# A Nanobody on a Helical Face: Reading an Interface Swap by Swap

The target is an HhH-GPD domain-containing protein from Actinomycetes, shown here as a sequence that may be one domain of it. Proteins of this family are best known as DNA repair glycosylases. The binder is a nanobody of 119 residues, numbered sequentially along the chain. Both the structures and the binding effects described here are computed predictions; nothing has been measured.

Target sequence: MTTDSRLPIEPITDPRTAFAFLLGVLFNQRMRADQAWPAPHRLAERIRGIAPAHVLALGPDAFAGRFGAAPAIHPFRRTMASRAYAAAELVAARYDGDARRIWAGASAEEFVRRLHEFEGVGERKALVALFVITRQLGIRLAGTAAGYSIRGCGKLAELFHPHHEPLLT

Starting binder sequence: QVQLVESGGGLVQPGGSLRLSCAASGFTISDYAMYWVRQAPGKGPEWLSHMSSFGDKKKYTDSVKGRFTISRDNAKNTLYLQMNSLKPDDTAVYYCVALSVTANVRKYWGQGTQVTVSS

Modelled complex:
Amino acid sequence: MTTDSRLPIEPITDPRTAFAFLLGVLFNQRMRADQAWPAPHRLAERIRGIAPAHVLALGPDAFAGRFGAAPAIHPFRRTMASRAYAAAELVAARYDGDARRIWAGASAEEFVRRLHEFEGVGERKALVALFVITRQLGIRLAGTAAGYSIRGCGKLAELFHPHHEPLLT
Amino acid sequence: QVQLVESGGGLVQPGGSLRLSCAASGFTISDYAMYWVRQAPGKGPEWLSHMSSFGDKKKYTDSVKGRFTISRDNAKNTLYLQMNSLKPDDTAVYYCVALSVTANVRKYWGQGTQVTVSS
Repeated sequence: MTTDSRLPIEPITDPRTAFAFLLGVLFNQRMRADQAWPAPHRLAERIRGIAPAHVLALGPDAFAGRFGAAPAIHPFRRTMASRAYAAAELVAARYDGDARRIWAGASAEEFVRRLHEFEGVGERKALVALFVITRQLGIRLAGTAAGYSIRGCGKLAELFHPHHEPLLT
Repeated sequence: QVQLVESGGGLVQPGGSLRLSCAASGFTISDYAMYWVRQAPGKGPEWLSHMSSFGDKKKYTDSVKGRFTISRDNAKNTLYLQMNSLKPDDTAVYYCVALSVTANVRKYWGQGTQVTVSS
């Protein structure tokens, strides 16, 4: 198995690693990518797990306190704690606790649309998720990806620029 | 005994407005993540909007963004969905959903209220 890996992201194999990927997407703001993608792992060590059920079991106040404690997981301590907690709630409520259900059987368009439902995920973060999941993690999506360009991903486009792989296939 | 009761549905012309209410009993809505979900005939459920138990942040799916507003009144223990600029495609049964995370993660659904948008 060969991968074109340039980001420090765990393979997605279970609800924990799937949620870690989603948190990496959320945290990809005001951080270098090589710091944002490992941050979910640092959080998991701090709170002894990051599957959505683990996050929710702490409750919002305890989670916010541990998330925001030094050394910071993310520069936007309170805002990102809020977004991470709300993401755990939505994954639990809509995706039965498993973030893999966000992309399972989904087209690229469906995947992007579902990601917009998460607080703090706009078009740029959704495109980052789309290209990382398909190009680095090797996950196949259904249907057409017409209209998506890596050039819209800013700094991520710089990381993948030498690899002119089409999104389709 | 947790109970969610939706009300405020009905028949409305395109372009009209409705305000849905979801009265909660058996728990305090500010402690729970709260969601609005609709199901149109022959379609799967569509998750429209939510409020996290972490603060007052609100989120909307693209199809209703700018037209629908979620809110809650903690004194009345009631969740609301203000629906403006209604379209025939908004015709559905609308459900209120609460996410409980106490001992086990569990969802509570109301019985739903019918919204019909037709001339």

## The site

The binder sits mainly on target helices. One patch, formed by Pro60, Ala64, Ser82 and Tyr85, receives the binder's Phe54 at the tip of CDR2. A second, around Ala92 and Ala93, meets Tyr35 from CDR1 and Leu99 from CDR3. Between them lies the target's Glu89, which hydrogen-bonds with the binder's Ser52 and Ser53. Further acidic residues, Asp96, Glu117 and Glu119, lie near the binder's lysines.

Each step below makes one or two swaps in the current lead, the best design so far. Once the swaps are named, try to guess the outcome before reading on.

## The rims of CDR1 and CDR3

Step 1 combines Tyr32→Lys in CDR1 with Ser100→Asp in CDR3. Predicted affinity of the binder for the target, with the starting design as reference, increases. Neither position has a steady target contact before or after, so the contacts do not explain the gain, nor can it be assigned to one swap. Both are carried forward.

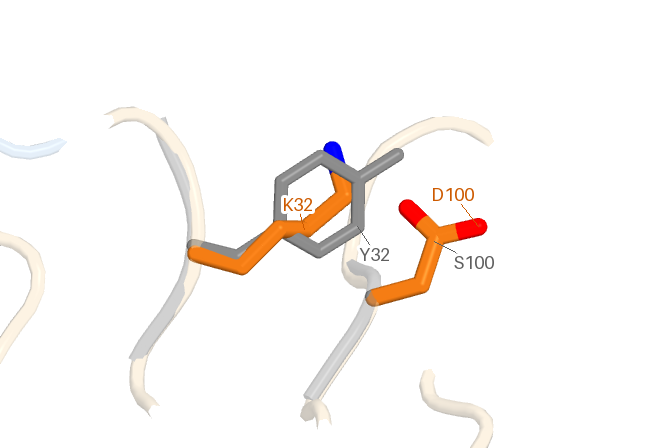
Tyr32→Lys and Ser100→Asp, with the old side chains in gray and the new in orange; no target residue (blue) is close enough to be drawn. In every panel, a dashed line is a polar contact in that particular model; the description keeps to bonds found in a majority of the models.

## The tip of CDR2

Step 2 pairs Phe54→Leu in CDR2 with Val105→His in CDR3. The pair appears strongly detrimental to predicted binding, and the lead stays as it was. Phe54 had filled the patch of Pro60, Ala64, Ala81, Ser82 and Tyr85, while Val105 had rested on the target's Ala53. The variant has no reliable modelled placement, so its new contacts cannot be read. A polar histidine replacing valine beside an alanine is one plausible cause, but leucine's share is unknown.

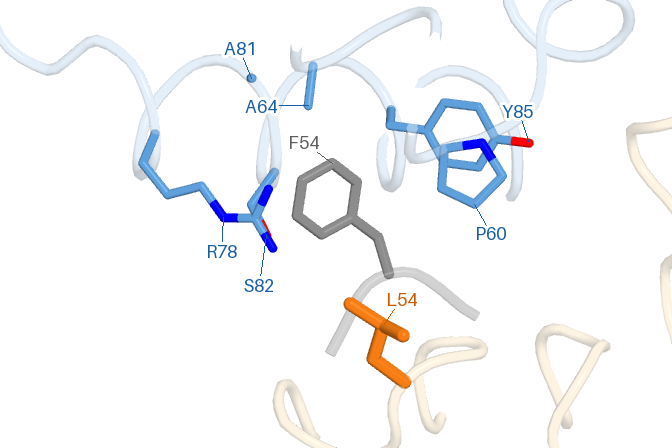
Phe54→Leu, laid onto the earlier design's pose, near the target's Pro60, Ala64, Ser82 and Tyr85.

Step 3 makes a single swap, Gly55→Asp. Scored by computation against the lead, the verdict is a predicted gain. Glycine has no side chain to offer and makes no steady contact; aspartate hydrogen-bonds with the target's Ser82. That new polar contact probably accounts for the improvement. Asp55 joins the lead.

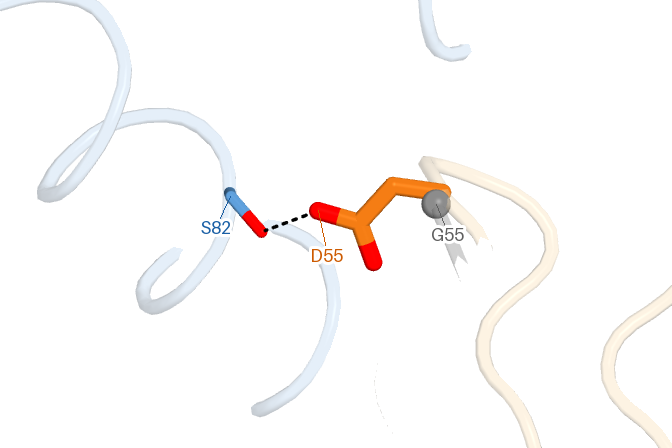
Gly55→Asp beside the target's Ser82.

## CDR1 against Glu89

Step 4 is also a single swap, Ala33→Asn in CDR1. Predicted affinity, relative to the lead, decreases greatly, and the swap is dropped. Ala33 lies against the target's Glu89; with asparagine, the model finds no dependable placement. Asparagine is larger and more polar, so a likely reading is that this buried spot has little room for it.

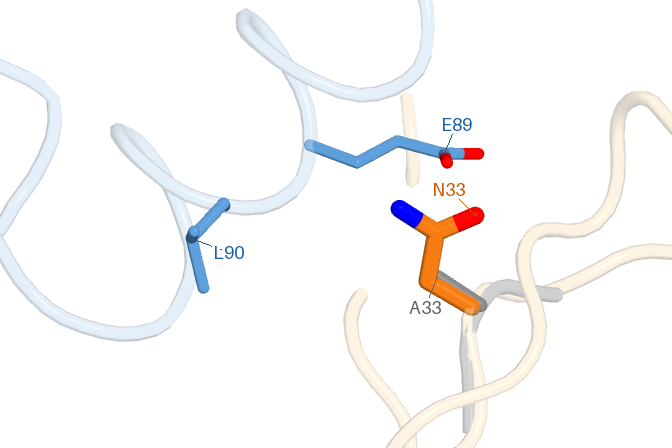
Ala33→Asn, laid onto the earlier design's pose, near the target's Glu89 and Leu90.

## The serines and the tip of CDR2

Step 5 joins Ser52→Thr in CDR2 to Ala103→Arg in CDR3. The pair appears inconsequential for predicted binding, and the lead is unchanged. Ser52 gives up its hydrogen bond to Glu89, while Thr52 rests on the target's Ala86 instead. Threonine's extra methyl group may offset the lost polar contact. Position 103 touches nothing steadily in either form.

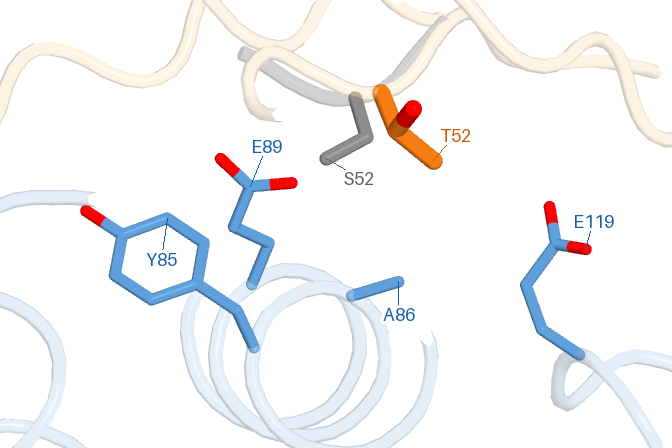
Ser52→Thr near the target's Tyr85, Ala86, Glu89 and Glu119.

Step 6 returns to position 54 with Phe54→Pro alone. Scored by computation, the verdict is neutral, and the lead keeps its phenylalanine. Proline touches only Ser82 and Tyr85, a smaller share of the patch. Elsewhere, Ser52 exchanges its hydrogen bond to Glu89 for one to Glu119, Thr61 gains one to Glu117, and Val105 reaches Leu56. These new contacts may compensate for the smaller side chain.

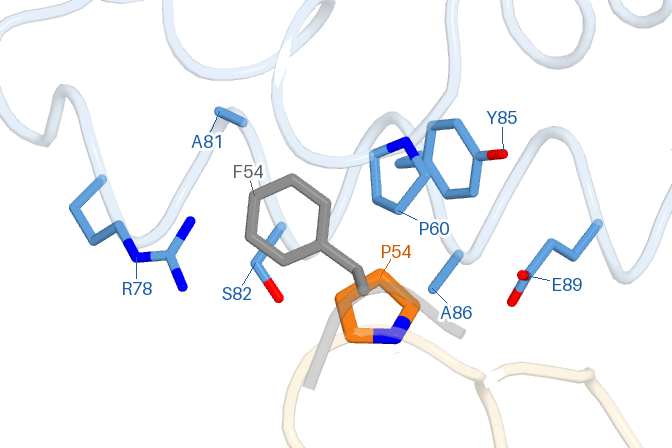
Phe54→Pro near the target's Pro60, Ser82, Tyr85 and Glu89.

Step 7 pairs Ser53→Asn in CDR2 with Leu99→Val in CDR3. Predicted affinity falls far below the lead's, and neither swap is kept. Ser53 had bonded to Glu89 through both its backbone and its side chain, and Leu99 had covered Glu89, Ala92 and Ala93. No trustworthy pose remains to show what replaces them. Valine's smaller nonpolar surface could contribute, but the pair cannot be separated.

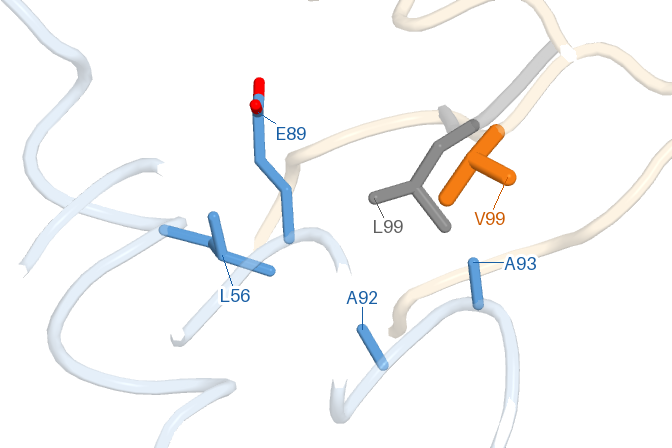
Leu99→Val near the target's Leu56, Glu89, Ala92 and Ala93.

Step 8 combines Ser52→Ile and Asp55→Ser, both in CDR2. Together they appear detrimental to predicted binding, and the lead stands. Ile52 rests on Ala86 but cannot replace the hydrogen bond to Glu89, and Ser55 loses the one to Ser82. Phe54 also loses touch with Ala64, Ala81 and Ser82. Fewer polar and nonpolar contacts fit the loss, without showing which swap matters more.

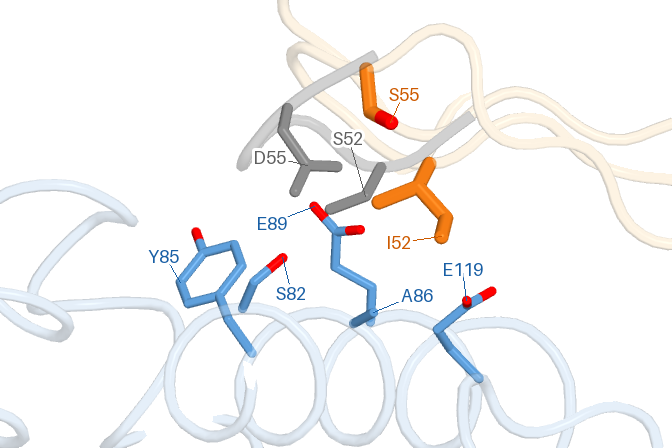
Ser52→Ile and Asp55→Ser near the target's Ser82, Ala86, Glu89 and Glu119.

Step 9 pairs Phe54→Tyr with Asp55→Gly. Scored by computation, the verdict is a loss, and the lead is retained. Tyr54 keeps Pro60, Ser82 and Tyr85 and adds a side-chain hydrogen bond to the backbone of Ser82. Gly55, however, gives up aspartate's bond to Ser82, and Ser52 loses Glu89. Because Asp55→Gly simply undoes step 3, it can account for the direction of the result; tyrosine's own effect stays open.

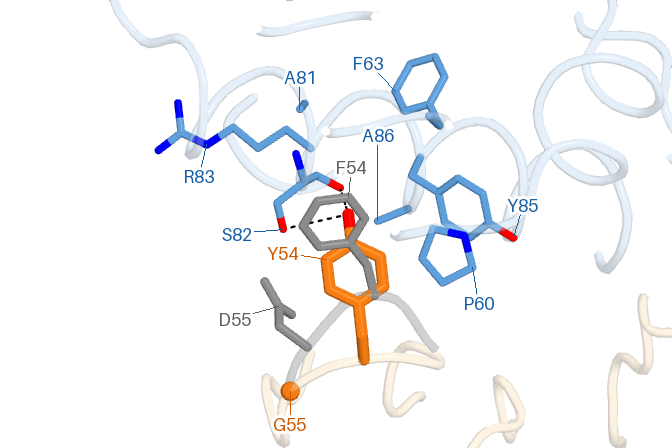
Phe54→Tyr and Asp55→Gly near the target's Pro60, Ser82, Tyr85 and Ala86.

Step 10 joins Phe54→Val to Asp56→Gly. Predicted affinity, with the lead as reference, increases, and both swaps are carried forward. Val54 is smaller than phenylalanine yet still covers Pro60, Ser82 and Tyr85, and it adds Ala86. A compact nonpolar side chain plausibly suits this patch. Position 56 has no steady contact in either form, so its share of the gain cannot be read.

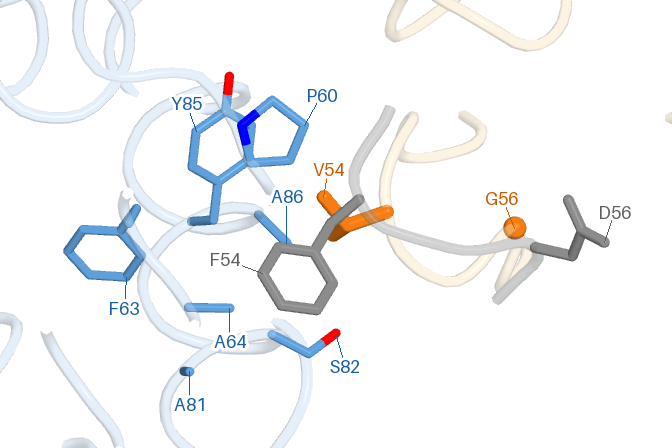
Phe54→Val and Asp56→Gly near the target's Pro60, Ser82, Tyr85 and Ala86.

## Tyr35 and CDR3 on the alanine patch

Step 11 pairs Tyr35→Phe in CDR1 with Lys107→Gln in CDR3. The pair appears strongly detrimental to predicted binding, and the lead is unchanged. Tyr35's side chain had bonded to the backbone of Glu89; phenylalanine, lacking the hydroxyl, touches Leu56 in a shifted pose. Lys107 had formed a salt bridge with Asp96, which uncharged glutamine cannot do, although Gln107 does bond to the backbone of Ala92. Either loss could contribute.

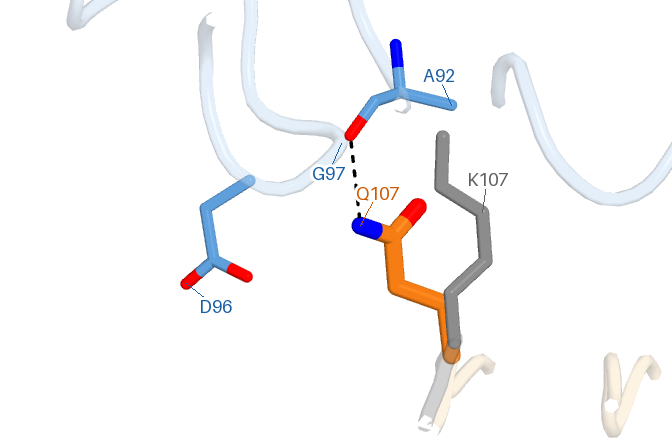
Lys107→Gln, with the old binder laid onto the new pose, near the target's Ala92, Asp96 and Gly97.

Step 12 combines Ser53→Thr in CDR2 with Val105→Leu in CDR3. Scored by computation, the verdict is a large loss, and the lead stays. Yet Thr53 keeps both hydrogen bonds to Glu89, and Leu105 holds Ala53 while adding Ala92. Val54 does lose Pro60, but His50 gains a bond to Glu89. The contacts do not explain so large a drop.

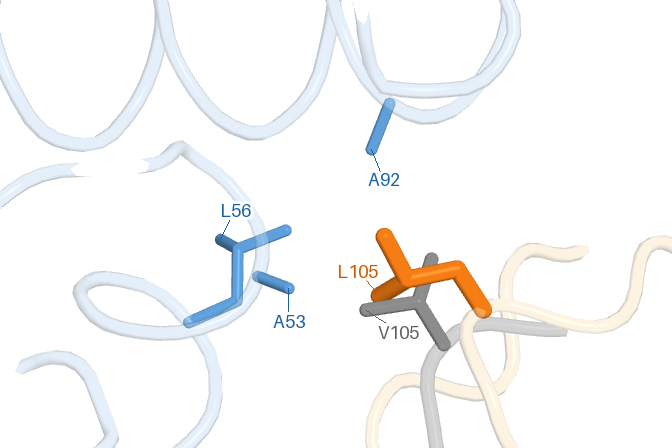
Val105→Leu near the target's Ala53, Leu56 and Ala92.

Step 13 pairs Tyr35→Arg with Val101→Pro. Predicted affinity, relative to the lead, decreases greatly, and both swaps are discarded. Tyr35 had served Glu89 and Ala93, and Val101 had touched Leu56. The model offers no believable placement for the variant. A charged arginine in place of tyrosine against Ala93 is a likely problem, though proline may share the blame.

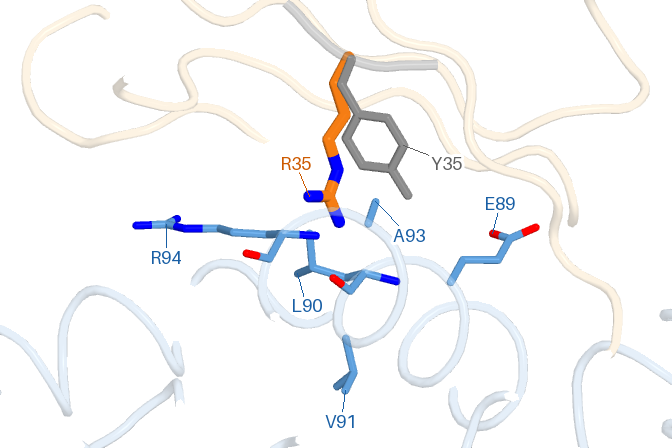
Tyr35→Arg, laid onto the earlier design's pose, near the target's Glu89, Ala93 and Arg94.

Step 14 joins Ala33→Pro to Leu99→Phe. The pair appears strongly detrimental to predicted binding, so the lead is kept. Both positions had lain against Glu89, with Leu99 also covering Ala92 and Ala93. Once more the pose is unreliable. Both new side chains are bulkier, which may crowd this close-packed region, but neither is tested alone.

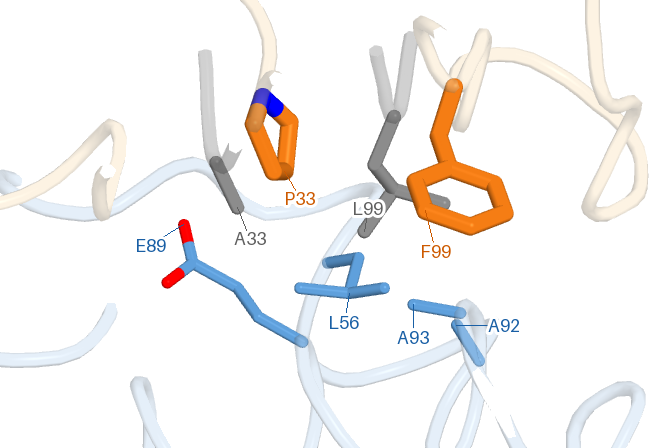
Leu99→Phe and Ala33→Pro near the target's Leu56, Glu89, Ala92 and Ala93.

## CDR2 from tip to edge

Step 15 pairs Val54→Asn with Lys59→Phe. Scored by computation, the verdict is a large loss, and the lead remains. Val54 had covered the nonpolar patch, while Lys59's side chain had bonded to the backbone of His116 and lain against Glu117. The variant's placement cannot be trusted. Polar asparagine suits the patch poorly, and phenylalanine brings no positive charge to Glu117; either may matter.

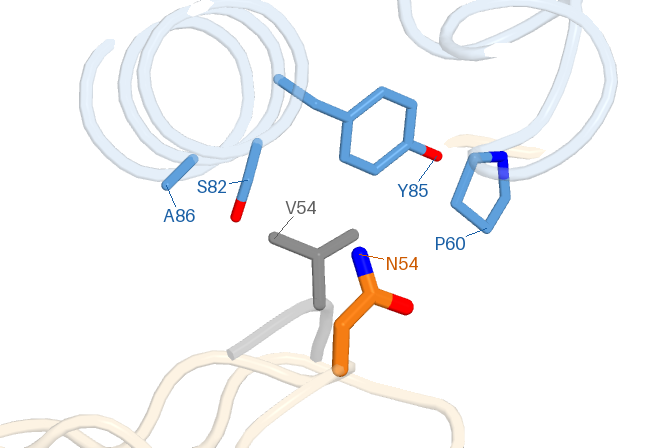
Val54→Asn, laid onto the earlier design's pose, near the target's Pro60, Ser82, Tyr85 and Ala86.

Step 16 combines Asp55→Ala with Lys59→Ser. Predicted affinity is maintained relative to the lead, which is not replaced. In this lead Asp55 only grazes Ser82 and Glu119, so alanine gives up little. Ser59 loses the bond to His116 and makes only slight contact with Glu117. His50 meanwhile gains Ala86 and a bond to Glu89, which may compensate.

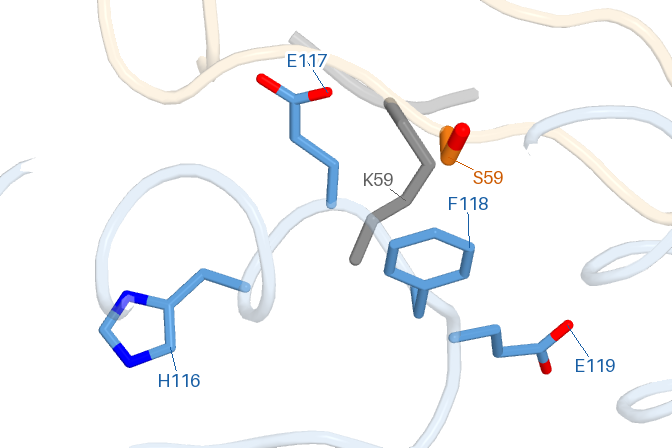
Lys59→Ser near the target's His116, Glu117, Phe118 and Glu119.

## The complete interface

The best design overall is the lead established in step 10. It carries Tyr32→Lys, Phe54→Val, Gly55→Asp, Asp56→Gly and Ser100→Asp, and its predicted binding is far better than the starting design's.

Final binder sequence: QVQLVESGGGLVQPGGSLRLSCAASGFTISDKAMYWVRQAPGKGPEWLSHMSSVDGKKKYTDSVKGRFTISRDNAKNTLYLQMNSLKPDDTAVYYCVALDVTANVRKYWGQGTQVTVSS

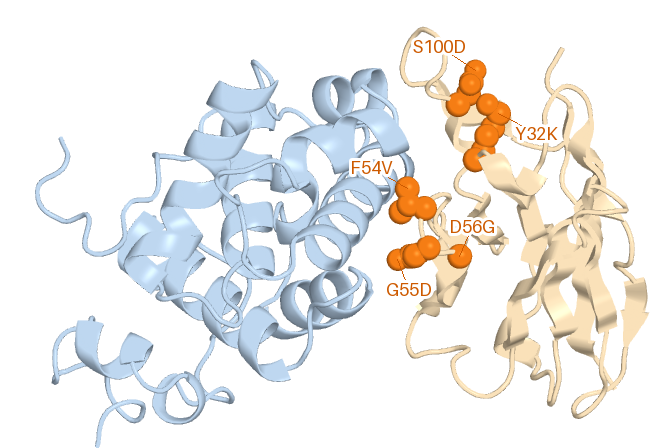
The whole final complex, with the target in pale blue, the binder in pale orange, and the side chains that differ from the start as orange spheres.

## What this target wants from a binder

The predictions favor a compact, nonpolar side chain at position 54, over Pro60, Ser82 and Tyr85. Valine is in the best design, and proline alone matches phenylalanine. Leucine and asparagine fail only in company with other swaps, so neither is settled.

Around Glu89, they favor keeping Ala33 small, since asparagine alone is costly. Ser53 and Tyr35 supply hydrogen bonds here, and every variant containing a change at either does far worse, always with a partner swap. Position 52 is more forgiving: threonine is tolerated, while isoleucine is tested only alongside the loss of Asp55.

On the alanine patch, Leu99 is best left alone, as are its neighbors Val101 and Val105 and the positively charged Lys107 facing Asp96. The evidence at all four comes from paired swaps.

At position 55, aspartate beats glycine in the early lead, but alanine with Ser59 costs nothing in the later one. Lys59 therefore looks useful rather than essential. The gains that include positions 32, 56 and 100 have no visible contact behind them and are safer treated as observations than as rules. Above all, the predictions advise against bulk beside Glu89 and against disturbing several core contacts at once.